Our starting design is a minibinder of 67 residues: one short strand followed by three helices. Its target is the ribosome maturation factor RimM from Clostridia, and the sequence shown may be a single domain of it. Everything here, structures and outcomes alike, is computed from modelled interfaces; nothing has been measured at the bench.

Target, RimM: MKNPFLEAGRVVGTHGIRGELRVEPWCDSARFLTGFSEFYWDGGKEKVKVASSRPHKNLLLLKLEGIDTVEQGDALRGRVLFLNRKDVKLPEGRFFVQDLIGLSAVDADDGRVYGKVTDVFPTGSNDVYQVTDEDGKNYLVPAIRGVVVRVDVDAGVMELRPMRGIFDDAD
Binder, starting design: EARLRIVRFKESTEEQEKRAEKFFKLLYEYRDSENPEDEEKFIEEAAKYFNASKEEVKELLRKVKSR

Co-folded model of the target and the binder:
């Protein structure tokens, strides 16, 4: 079972005089976070509702219900915001990197098990996945449509059709 | 620090697939070679492909080359 609460960002300051917060997003962009109507403190123990939010440069400007003054906002500096996984709706074909780690990498055609996904390397283009076999040997595969055929996080599987030479031993 | 990254399988353009095929062929030749020729040039190509420093790439390649 995946962790129900995900660390989404950190309060790094205030904006203006009405308690609007400056939040450093711990995700790809502040825009992703604008889709949430509530966040949580303390790993999910305390819910807080969003009055409004908007991206600003590399930060999220976040107005929370009940946080109305600079003093209240300053008291929150350094706190981590969490989101509830149940509130997340990723478009088809999008995945959290942490949900890819640990998937069984198998051949899409014959079911051969290549290993487990152990890392994801961003590039400026298509990502590269590290697959580690049961002997601890590492392989890199490009995350392109001809190579990564299907991802099923619930089944714990990534189906590959790898290029010749990635997993083949030379005779 | 991006603790919560979202990745997407993009539809790969023909150019992107050719670029990947070319680079990964070189990578596996490098992996399988005991005395790779022109290693520094390959490291530079890998740094470009991964959009990473040479130091980061050298560490990654060390993991792949380990037998």
């Amino acid at each position: 079972m995946k962790n129900p609460f995900l660390e989404a960002g950190r309060v790094v300051g205030t904006h203006g005089i009405r308690g609007e917060l400056r939040v450093e997003p711990w995700c790809d962009s502040a825009r992703f976070l604008t889709g949430f109507s509530e966040f949580y403190w303390d790993g999910g123990k305390e819910k807080v509702k969003v009055a409004s939010s908007r991206p600003h440069k590399n930060l999220l400007l976040l107005k929370l219900e009940g946080i109305d003054t600079v003093e209240q906002g300053d008291a929150l500096r350094g706190r981590v915001l969490f989101l509830n996984r149940k509130d997340v709706k990723l478009p088809e074909g999008r995945f959290f990197v942490q949900d890819l780690i640990g998937l069984s990498a198998v051949d899409a055609d014959d079911g051969r098990v290549y290993g487990k996904v152990t890392d994801v390397f961003p590039t400026g283009s298509n990502d590269v996945y590290q697959v580690t076999d049961e002997d601890g040997k590492n392989y890199l595969v490009p995350a392109i449509r001809g190579v990564v055929v299907r991802v099923d996080v619930d089944a714990g599987v990534m189906e590959l059709r790898p290029m010749r030479g990635i997993f083949d031993d030379a005779d | 620090e991006a603790r919560l990254r979202i990745v997407r399988f993009k539809e790969s353009t023909e150019e992107q697939e050719k670029r990947a095929e070319k680079f990964f062929k070189l990578l596996y030749e490098y992996r399988d070679s005991e005395n790779p020729e022109d290693e520094e040039k390959f490291i530079e190509e890998a740094a470009k492909y991964f959009n990473a420093s040479k130091e980061e790439v050298k560490e990654l390649l060390r993991k792949v080359k380990s037998r």

How does the starting design sit? Its first stretch lies along the target's strands, where binder Arg3 and Leu4 pair backbone to backbone with target Trp26, Arg5 with Val97, and Val7 with Phe95. Leu4 and Ile6 both press on target Phe96. Helix 1 runs over target Leu140, Pro142 and Ile144, and its Arg31 hydrogen-bonds to the backbone of target Gly165 and Ile166. From helices 2 and 3, Phe50 and Leu60 reach target Phe121. This is our first reference, and a swap set stays only if it is predicted to beat the reference.

## Trial 1: positions 21 and 28

Does swapping glutamate 21 to lysine and tyrosine 28 to valine strengthen how the binder holds onto the target? Yes, binding is predicted to be stronger, and this becomes the reference. Both positions lie on helix 1. Glu21 only grazes target Met163, while Lys21 rests firmly against it. Tyr28 hydrogen-bonds to the backbone of target Leu140 and touches Ile166; Val28 gives up that bond and settles against Gly165 and Ile166. Perhaps a compact, nonpolar side chain simply suits Ile166, though the two swaps can't be separated here.

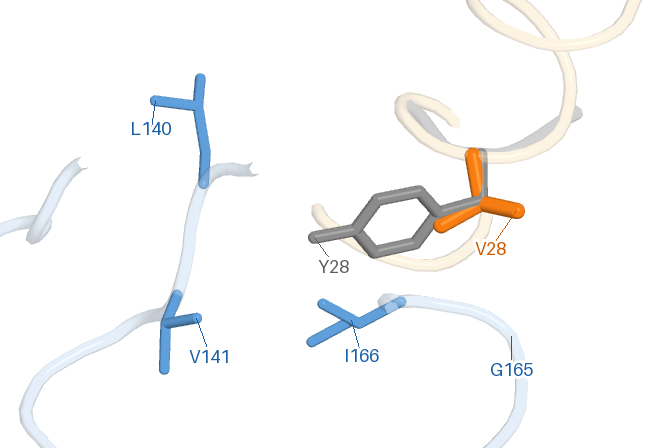
Tyrosine 28 to valine, with the old side chain in gray, the new one in orange and target residues Leu140, Val141, Gly165 and Ile166 in blue. Each close-up shows one of several predicted models, with close polar atoms joined by dashes; the text goes by what most predictions agree on, which may be fewer bonds.

## Trial 2: positions 28 and 66

Is the variant with valine 28 to tyrosine and serine 66 to valine an improvement over the reference? No, it's a predicted step backward, and the reference stays. The first swap undoes the earlier change on helix 1: Tyr28 keeps target Gly165 but loses Ile166, and its old hydrogen bond to Leu140 does not return. Near the binder's tail, Ser66 grazes target Lys137 and Val66 grazes Leu140, so little changes there. The lost contact with Ile166 may explain part of the result, but the swaps come as a pair.

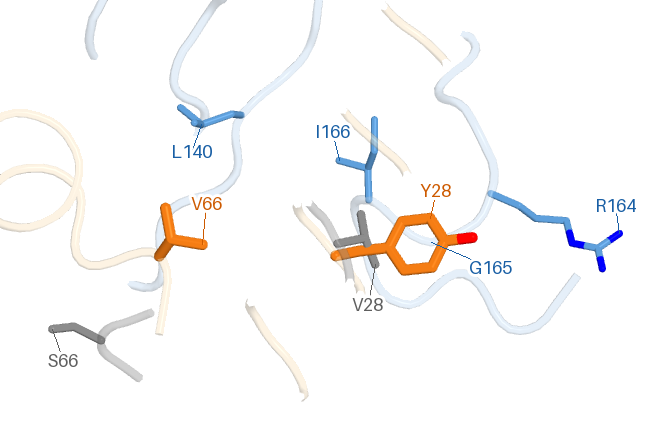
Valine 28 to tyrosine and serine 66 to valine, near target residues Leu140, Arg164, Gly165 and Ile166.

## Trial 3: positions 1, 24 and 66

I'm worried that glutamate 1 to serine, phenylalanine 24 to valine and serine 66 to valine might wreck binding. Should I be? No, together they are predicted to enhance it, and all three carry forward. On helix 1, Phe24 spreads over target Val128, Leu140, Val141, Pro142 and Met163. Val24 covers less, keeping Pro142 and Met163 and adding Ile166. At the tail, Val66 now sits properly against target Leu140, a sensible match of nonpolar partners. Ser1, like Glu1, has only slight contact near target Trp26. Which swap matters most remains open.

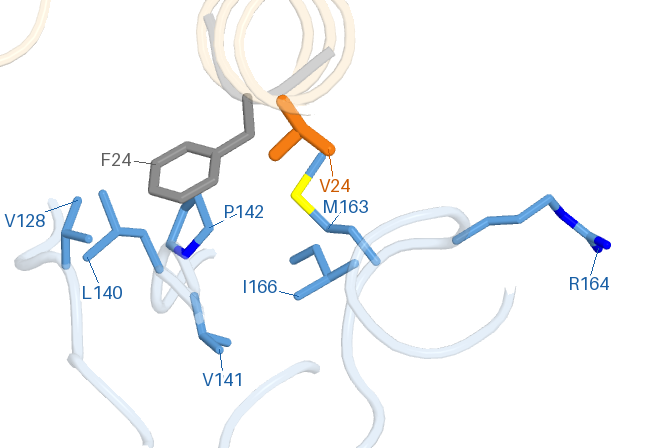
Phenylalanine 24 to valine, beside target residues Val128, Leu140, Val141, Pro142, Met163, Arg164 and Ile166.

## Trial 4: positions 1, 12 and 20

Does the set of serine 1 to glycine, serine 12 to tyrosine and alanine 20 to valine reduce binding to the target? Yes, by a large predicted margin, so the reference stays. Ser12, in the loop before helix 1, touches target Ile144 and hydrogen-bonds to the backbone of Arg145; Tyr12 keeps the first contact and loses the second. Val20, on helix 1, still meets target Ile144 and Met163 and adds Pro142. Gly1 changes little. The lost bond at position 12 is a plausible cost, perhaps because tyrosine is so much larger than serine.

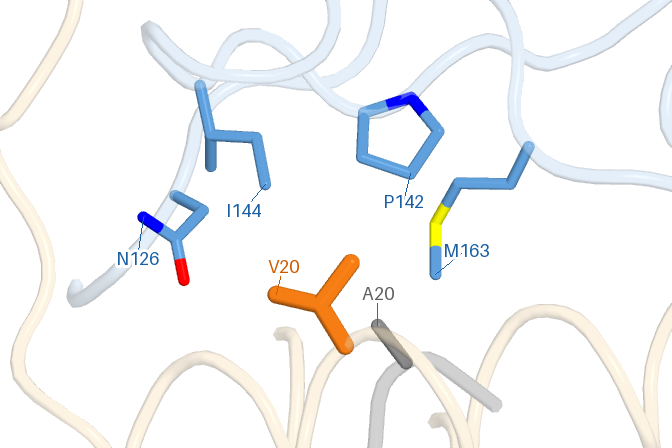
Alanine 20 to valine, with target residues Asn126, Pro142, Ile144 and Met163.

## Trial 5: positions 4 and 10

In which direction do leucine 4 to phenylalanine and lysine 10 to phenylalanine push binding? Downward, and far, by prediction; neither is kept. Leu4 lies against target Leu6, Cys27 and Phe96 while its backbone pairs with Trp26. Phe4 keeps those side-chain contacts and adds Phe32, but the backbone pairing goes. Lys10 loses its own backbone hydrogen bond to target Asn126, and Phe10 leans on Gly93 instead. Phenylalanine's extra bulk may be pushing this edge out of register with the target.

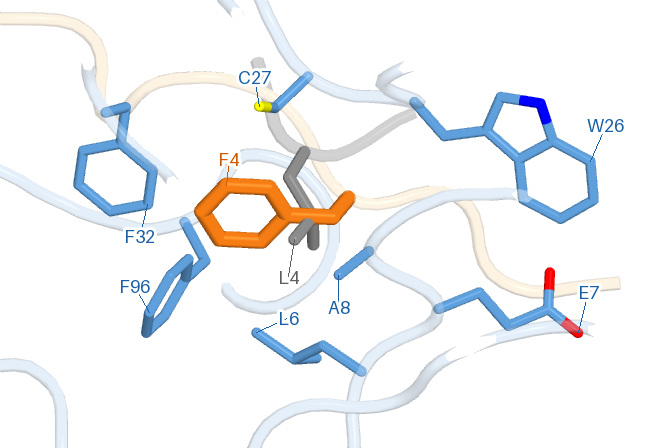
Leucine 4 to phenylalanine, near target residues Leu6, Glu7, Ala8, Trp26, Cys27, Phe32 and Phe96.

## Trial 6: positions 31 and 66

Do arginine 31 to threonine and valine 66 to proline strengthen the binder's hold? No, binding is predicted to get weaker, and the reference is unchanged. At the far end of helix 1, Arg31 hydrogen-bonds to the backbone of target Gly165 and Ile166 and forms a salt bridge with Asp169. Thr31 holds none of this, as we might expect of a short side chain without charge. Pro66 also leaves target Leu140, and nearby Val64 loses contacts with Phe121, Gln130 and Asn138. The two losses can't be weighed separately.

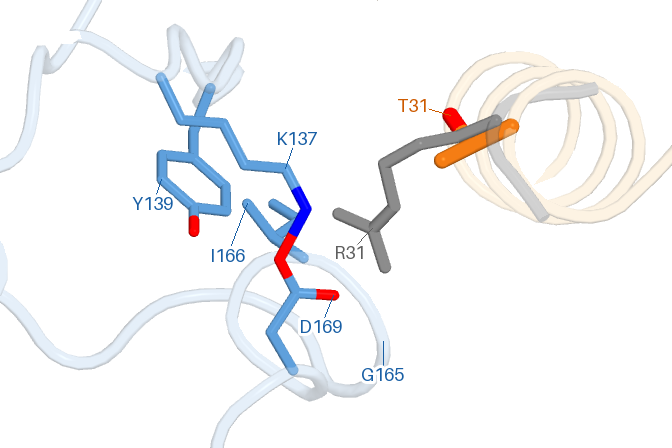
Arginine 31 to threonine, with target residues Lys137, Tyr139, Gly165, Ile166 and Asp169.

## Trial 7: positions 31 and 50

Is the variant with arginine 31 to serine and phenylalanine 50 to methionine better than the reference? No, it's predicted to be a long step backward. Ser31 loses the same hydrogen bonds and salt bridge that Arg31 supplies. On helix 2, Phe50 lies against target Phe121, Thr123 and Val128; Met50 keeps only Thr123, though its backbone now pairs with Ser125. Losing the charge at 31 and the aromatic ring at 50 may both cost something, and the reference keeps Arg31 and Phe50.

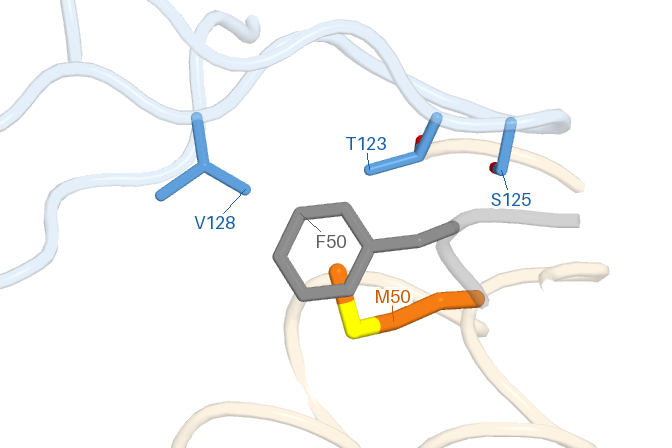
Phenylalanine 50 to methionine, with the old binder laid onto the new pose and target residues Thr123, Ser125 and Val128 drawn.

## Trial 8: positions 9 and 49

I'm worried that phenylalanine 9 to valine and tyrosine 49 to lysine might wreck binding. Should I be? Yes, it's predicted to worsen greatly, and neither swap stays. Phe9, at the end of the strand, fills space against target Phe95, Tyr129, Val148 and Val151. Val9 gains a backbone pairing with Gly93 and touches Ile144 and Arg145, but loses Phe95 and Val151. Tyr49, on helix 2, rests on target Thr123 and Val128, whereas Lys49 finds no lasting partner. A charged chain seems a poor replacement for an aromatic one beside Val128.

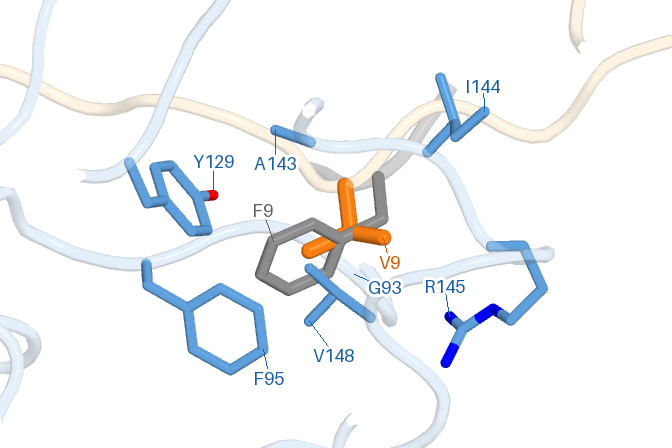
Phenylalanine 9 to valine, near target residues Gly93, Phe95, Tyr129, Ala143, Ile144, Arg145 and Val148.

## Trial 9: positions 17 and 49

Do glutamate 17 to threonine and tyrosine 49 to histidine reduce binding to the target? Yes, the prediction is a large loss, and the reference stands. In it, Glu17 on helix 1 touches target Ile144 and forms a salt bridge with Arg145, while Tyr49 covers Thr123 and Val128. Uncharged Thr17 can't make that salt bridge, which may hurt. Beyond that we can't say much, because the model never settles on a placement for this variant and there are no new contacts to read.

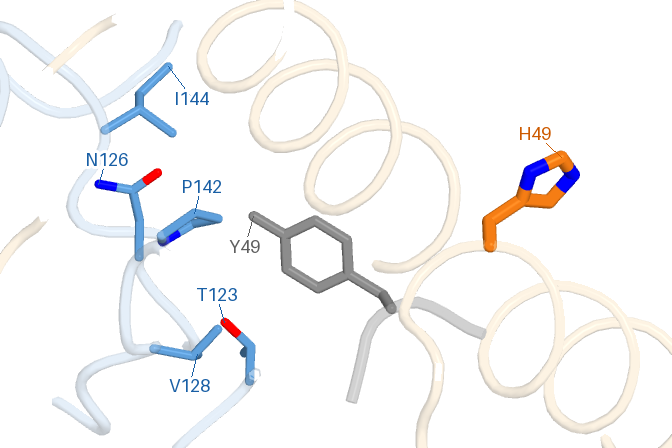
Tyrosine 49 to histidine, with the variant laid onto the earlier design's pose beside target residues Thr123, Asn126, Val128, Pro142 and Ile144.

## Trial 10: positions 2, 20 and 31

In which direction do alanine 2 to threonine, alanine 20 to valine and arginine 31 to histidine push binding? Far downward, by prediction, so all three are dropped. Ala2 has only light contact around target Trp26, Cys27 and Asp28. Ala20 sits close against Ile144 and Met163, and Arg31 holds Gly165, Ile166 and Asp169. Again the variant has no dependable modelled placement. Histidine is shorter than arginine and mostly uncharged at neutral pH, so it may not replace those bonds, but no single swap can be blamed.

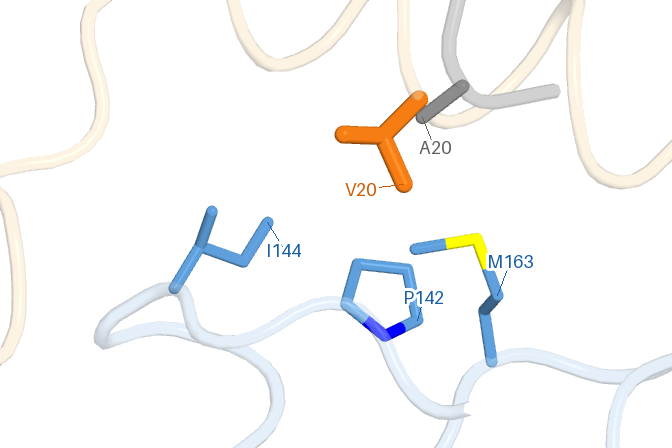
Alanine 20 to valine, with target residues Pro142, Ile144 and Met163.

## Trial 11: positions 24, 27 and 50

Do valine 24 to alanine, leucine 27 to valine and phenylalanine 50 to tryptophan strengthen the hold? No, binding is predicted to be much weaker, and the reference remains. Val24 touches target Pro142, Met163 and Ile166, Leu27 touches Leu140, and Phe50 covers Phe121, Thr123 and Val128. Two of these swaps trim nonpolar side chains and the third enlarges one, so the fit may suffer from both sides. The model offers no trustworthy placement to confirm that.

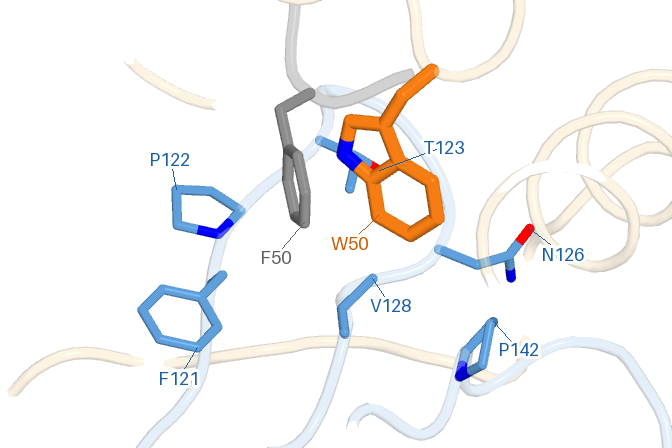
Phenylalanine 50 to tryptophan, with the variant laid onto the earlier design's pose near target residues Phe121, Pro122, Thr123, Asn126, Val128 and Pro142.

## Trial 12: positions 5, 21 and 51

Is the variant with arginine 5 to asparagine, lysine 21 to arginine and asparagine 51 to leucine an improvement? No, it's predicted to be far worse than the reference. Yet look at the swapped positions: Asn5 keeps its backbone pairing and contact with target Val97, Arg21 still rests on Met163, and Leu51 loses only a faint touch on Thr123. Elsewhere, binder Phe9 lets go of target Tyr129 and Lys10 loses its bond to Asn126. These contacts don't explain so large a drop.

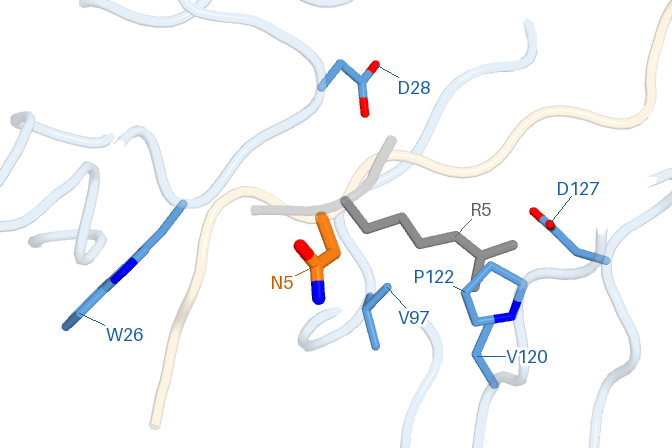
Arginine 5 to asparagine, near target residues Trp26, Asp28, Val97, Val120, Pro122 and Asp127.

## Trial 13: positions 10 and 49

I'm worried that lysine 10 to leucine and tyrosine 49 to alanine might wreck binding. Should I be? Yes, a large loss is predicted, and the reference is kept. Lys10's backbone bond to target Asn126 disappears, and Leu10 turns to Val149. Ala49 is too small to replace Tyr49's contacts with Thr123 and Val128, a likely part of the cost. Farther off, binder Arg31 also loses its hydrogen bonds to Gly165 and Ile166, and Phe50 leaves Phe121.

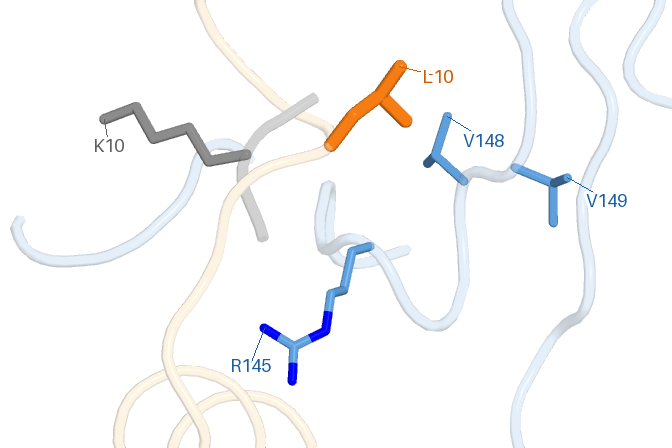
Lysine 10 to leucine, with the old binder laid onto the new pose and target residues Arg145, Val148 and Val149 drawn.

## Trial 14: positions 11, 20 and 21

Do glutamate 11 to arginine, alanine 20 to valine and lysine 21 to proline reduce binding? Yes, greatly, according to the prediction, and none is carried forward. Glu11 lies lightly near target Asn126 and Arg145, Ala20 meets Ile144 and Met163, and Lys21 rests on Met163. Proline commonly disrupts a helix, and position 21 is in the middle of one, so that swap is a natural suspect. Without a reliable modelled placement, it remains only a suspect.

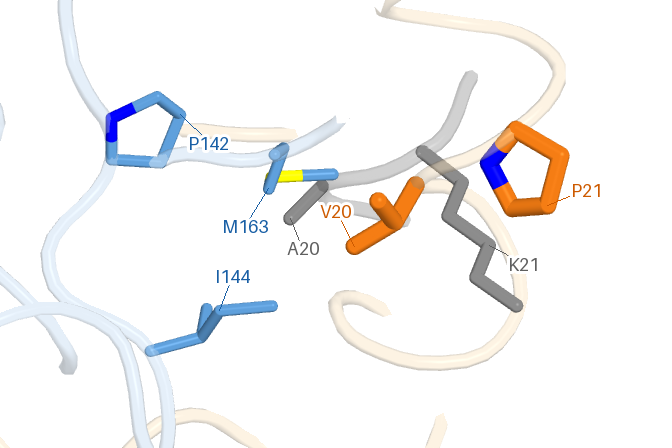
Alanine 20 to valine and lysine 21 to proline, with the variant laid onto the earlier design's pose near target residues Pro142, Ile144 and Met163.

## Trial 15: positions 7 and 9

In which direction do valine 7 to threonine and phenylalanine 9 to leucine push binding? Upward, by prediction, and the pair becomes the new reference. Val7 pairs its backbone with target Phe95 and touches Val97. Thr7 keeps both, reaches Val120 and Tyr129, and adds hydrogen bonds to Asp127 and Tyr129. Leu9 gives up target Val151 but keeps Phe95, Tyr129 and Val148, adds Ala143, and pairs its backbone with Gly93. Lys10 also gains backbone pairings with Ala143 and Arg145. Threonine's hydroxyl, which valine lacks, probably helps beside those polar partners, though Leu9 arrives with it.

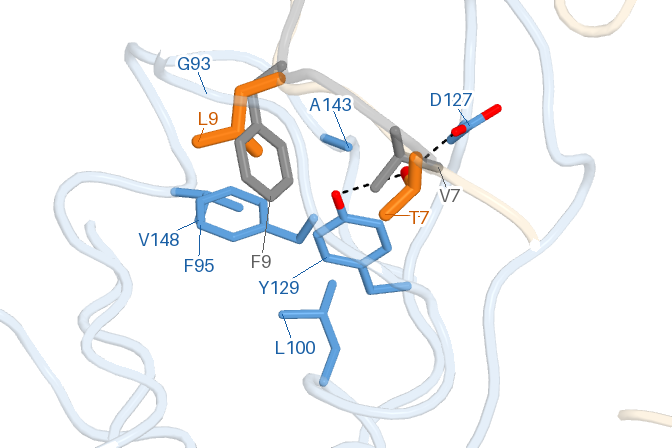
Valine 7 to threonine and phenylalanine 9 to leucine, with target residues Gly93, Phe95, Leu100, Asp127, Tyr129, Ala143 and Val148.

## Trial 16: positions 10, 17 and 60

Do lysine 10 to histidine, glutamate 17 to isoleucine and leucine 60 to tryptophan strengthen the hold? No, binding is predicted to weaken, and the reference stays. Lys10's side chain hydrogen-bonds to target Asn126 and to the backbone of Ser125. His10 keeps the backbone pairings with Ala143 and Arg145 but loses both side-chain bonds, perhaps because it is shorter. Ile17 still only skims Ile144 and Met163. Trp60, on helix 3, keeps Phe121 and even adds Leu140, yet neighboring Lys63 loses its salt bridge with Asp119.

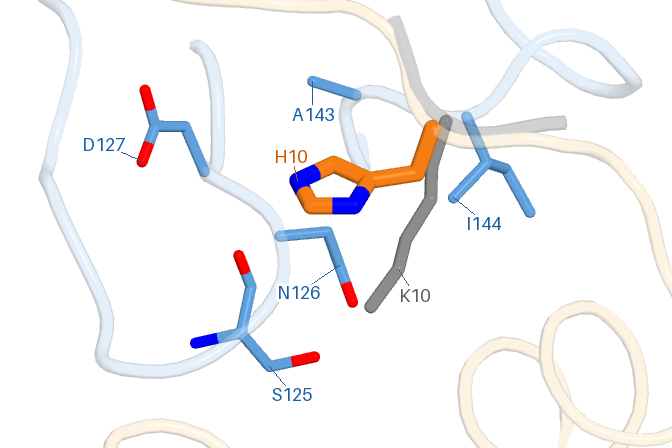
Lysine 10 to histidine, near target residues Ser125, Asn126, Asp127, Ala143 and Ile144.

## Trial 17: positions 3 and 20

Is the variant with arginine 3 to histidine and alanine 20 to methionine an improvement over the reference? No, it's a large step backward by prediction, and neither swap is kept. Arg3 forms a salt bridge with target Glu7 and pairs its backbone with Trp26. His3 loses both, keeping side-chain contact with Trp26 and adding Cys27; its weaker positive charge may be one reason. Met20 touches the same Pro142 and Met163 as Ala20. Binder Ser12 also loses its bonds to the backbone of Arg145 and Gly146.

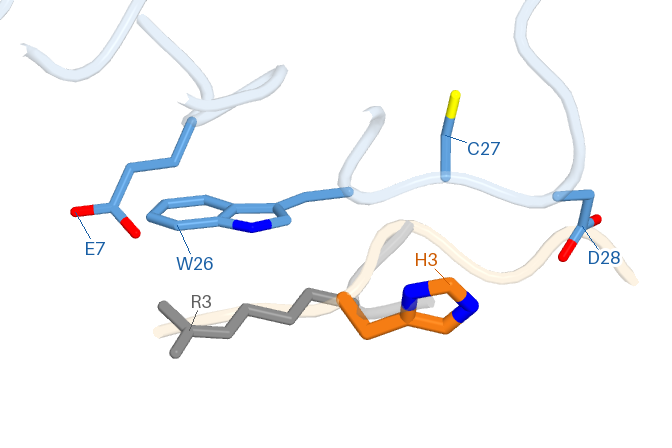
Arginine 3 to histidine, with target residues Glu7, Trp26, Cys27 and Asp28.

## What this target wants

The best design overall is the one from trial 15, predicted to bind far better than the starting design. It carries Ser1, Thr7, Leu9, Lys21, Val24, Val28 and Val66.

Binder, final design: SARLRITRLKESTEEQEKRAKKFVKLLVEYRDSENPEDEEKFIEEAAKYFNASKEEVKELLRKVKVR

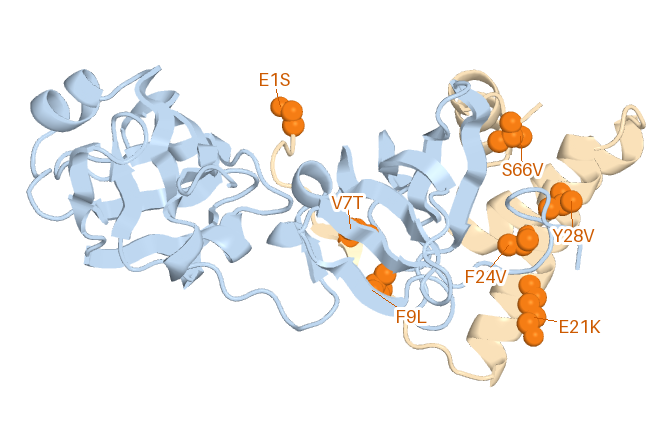
The whole final complex, with the target in pale blue, the binder in pale orange and the side chains that differ from the start as orange spheres.

So what do the predictions favor? Along the target's strands, they favor an edge that keeps its backbone pairings: Arg3 facing target Glu7, Leu4 among Leu6, Cys27 and Phe96, and Thr7 where it can bond to Asp127 and Tyr129. Position 9 wants a nonpolar chain; leucine arrives in a better set, valine in a much worse one. Position 10 favors lysine, since phenylalanine, leucine and histidine all come in weaker sets.

On helix 1, the predictions favor a small residue at 20, where every set with valine or methionine does far worse, and valine at 24 and 28, near target Ile166 and Gly165. The case at 28 is the firmer one, because tyrosine sits on the losing side both times the two are compared. Arginine belongs at 31: threonine, serine and histidine all appear in weaker sets, and its charge can meet the acidic target residues Asp168 or Asp169.

On helix 2, keep the aromatics Tyr49 and Phe50, near target Asn126, Pro122 and Val128; every replacement tried there belongs to a much weaker set. At the tail, valine at 66 gives target Leu140 a nonpolar partner, though it appears in both a weaker and a stronger set.

What should we avoid? Bulk at 20, loss of charge at 3 or 31, and proline inside helix 1. Nearly all these swaps were tried in company, so treat each as a leaning rather than a proven rule.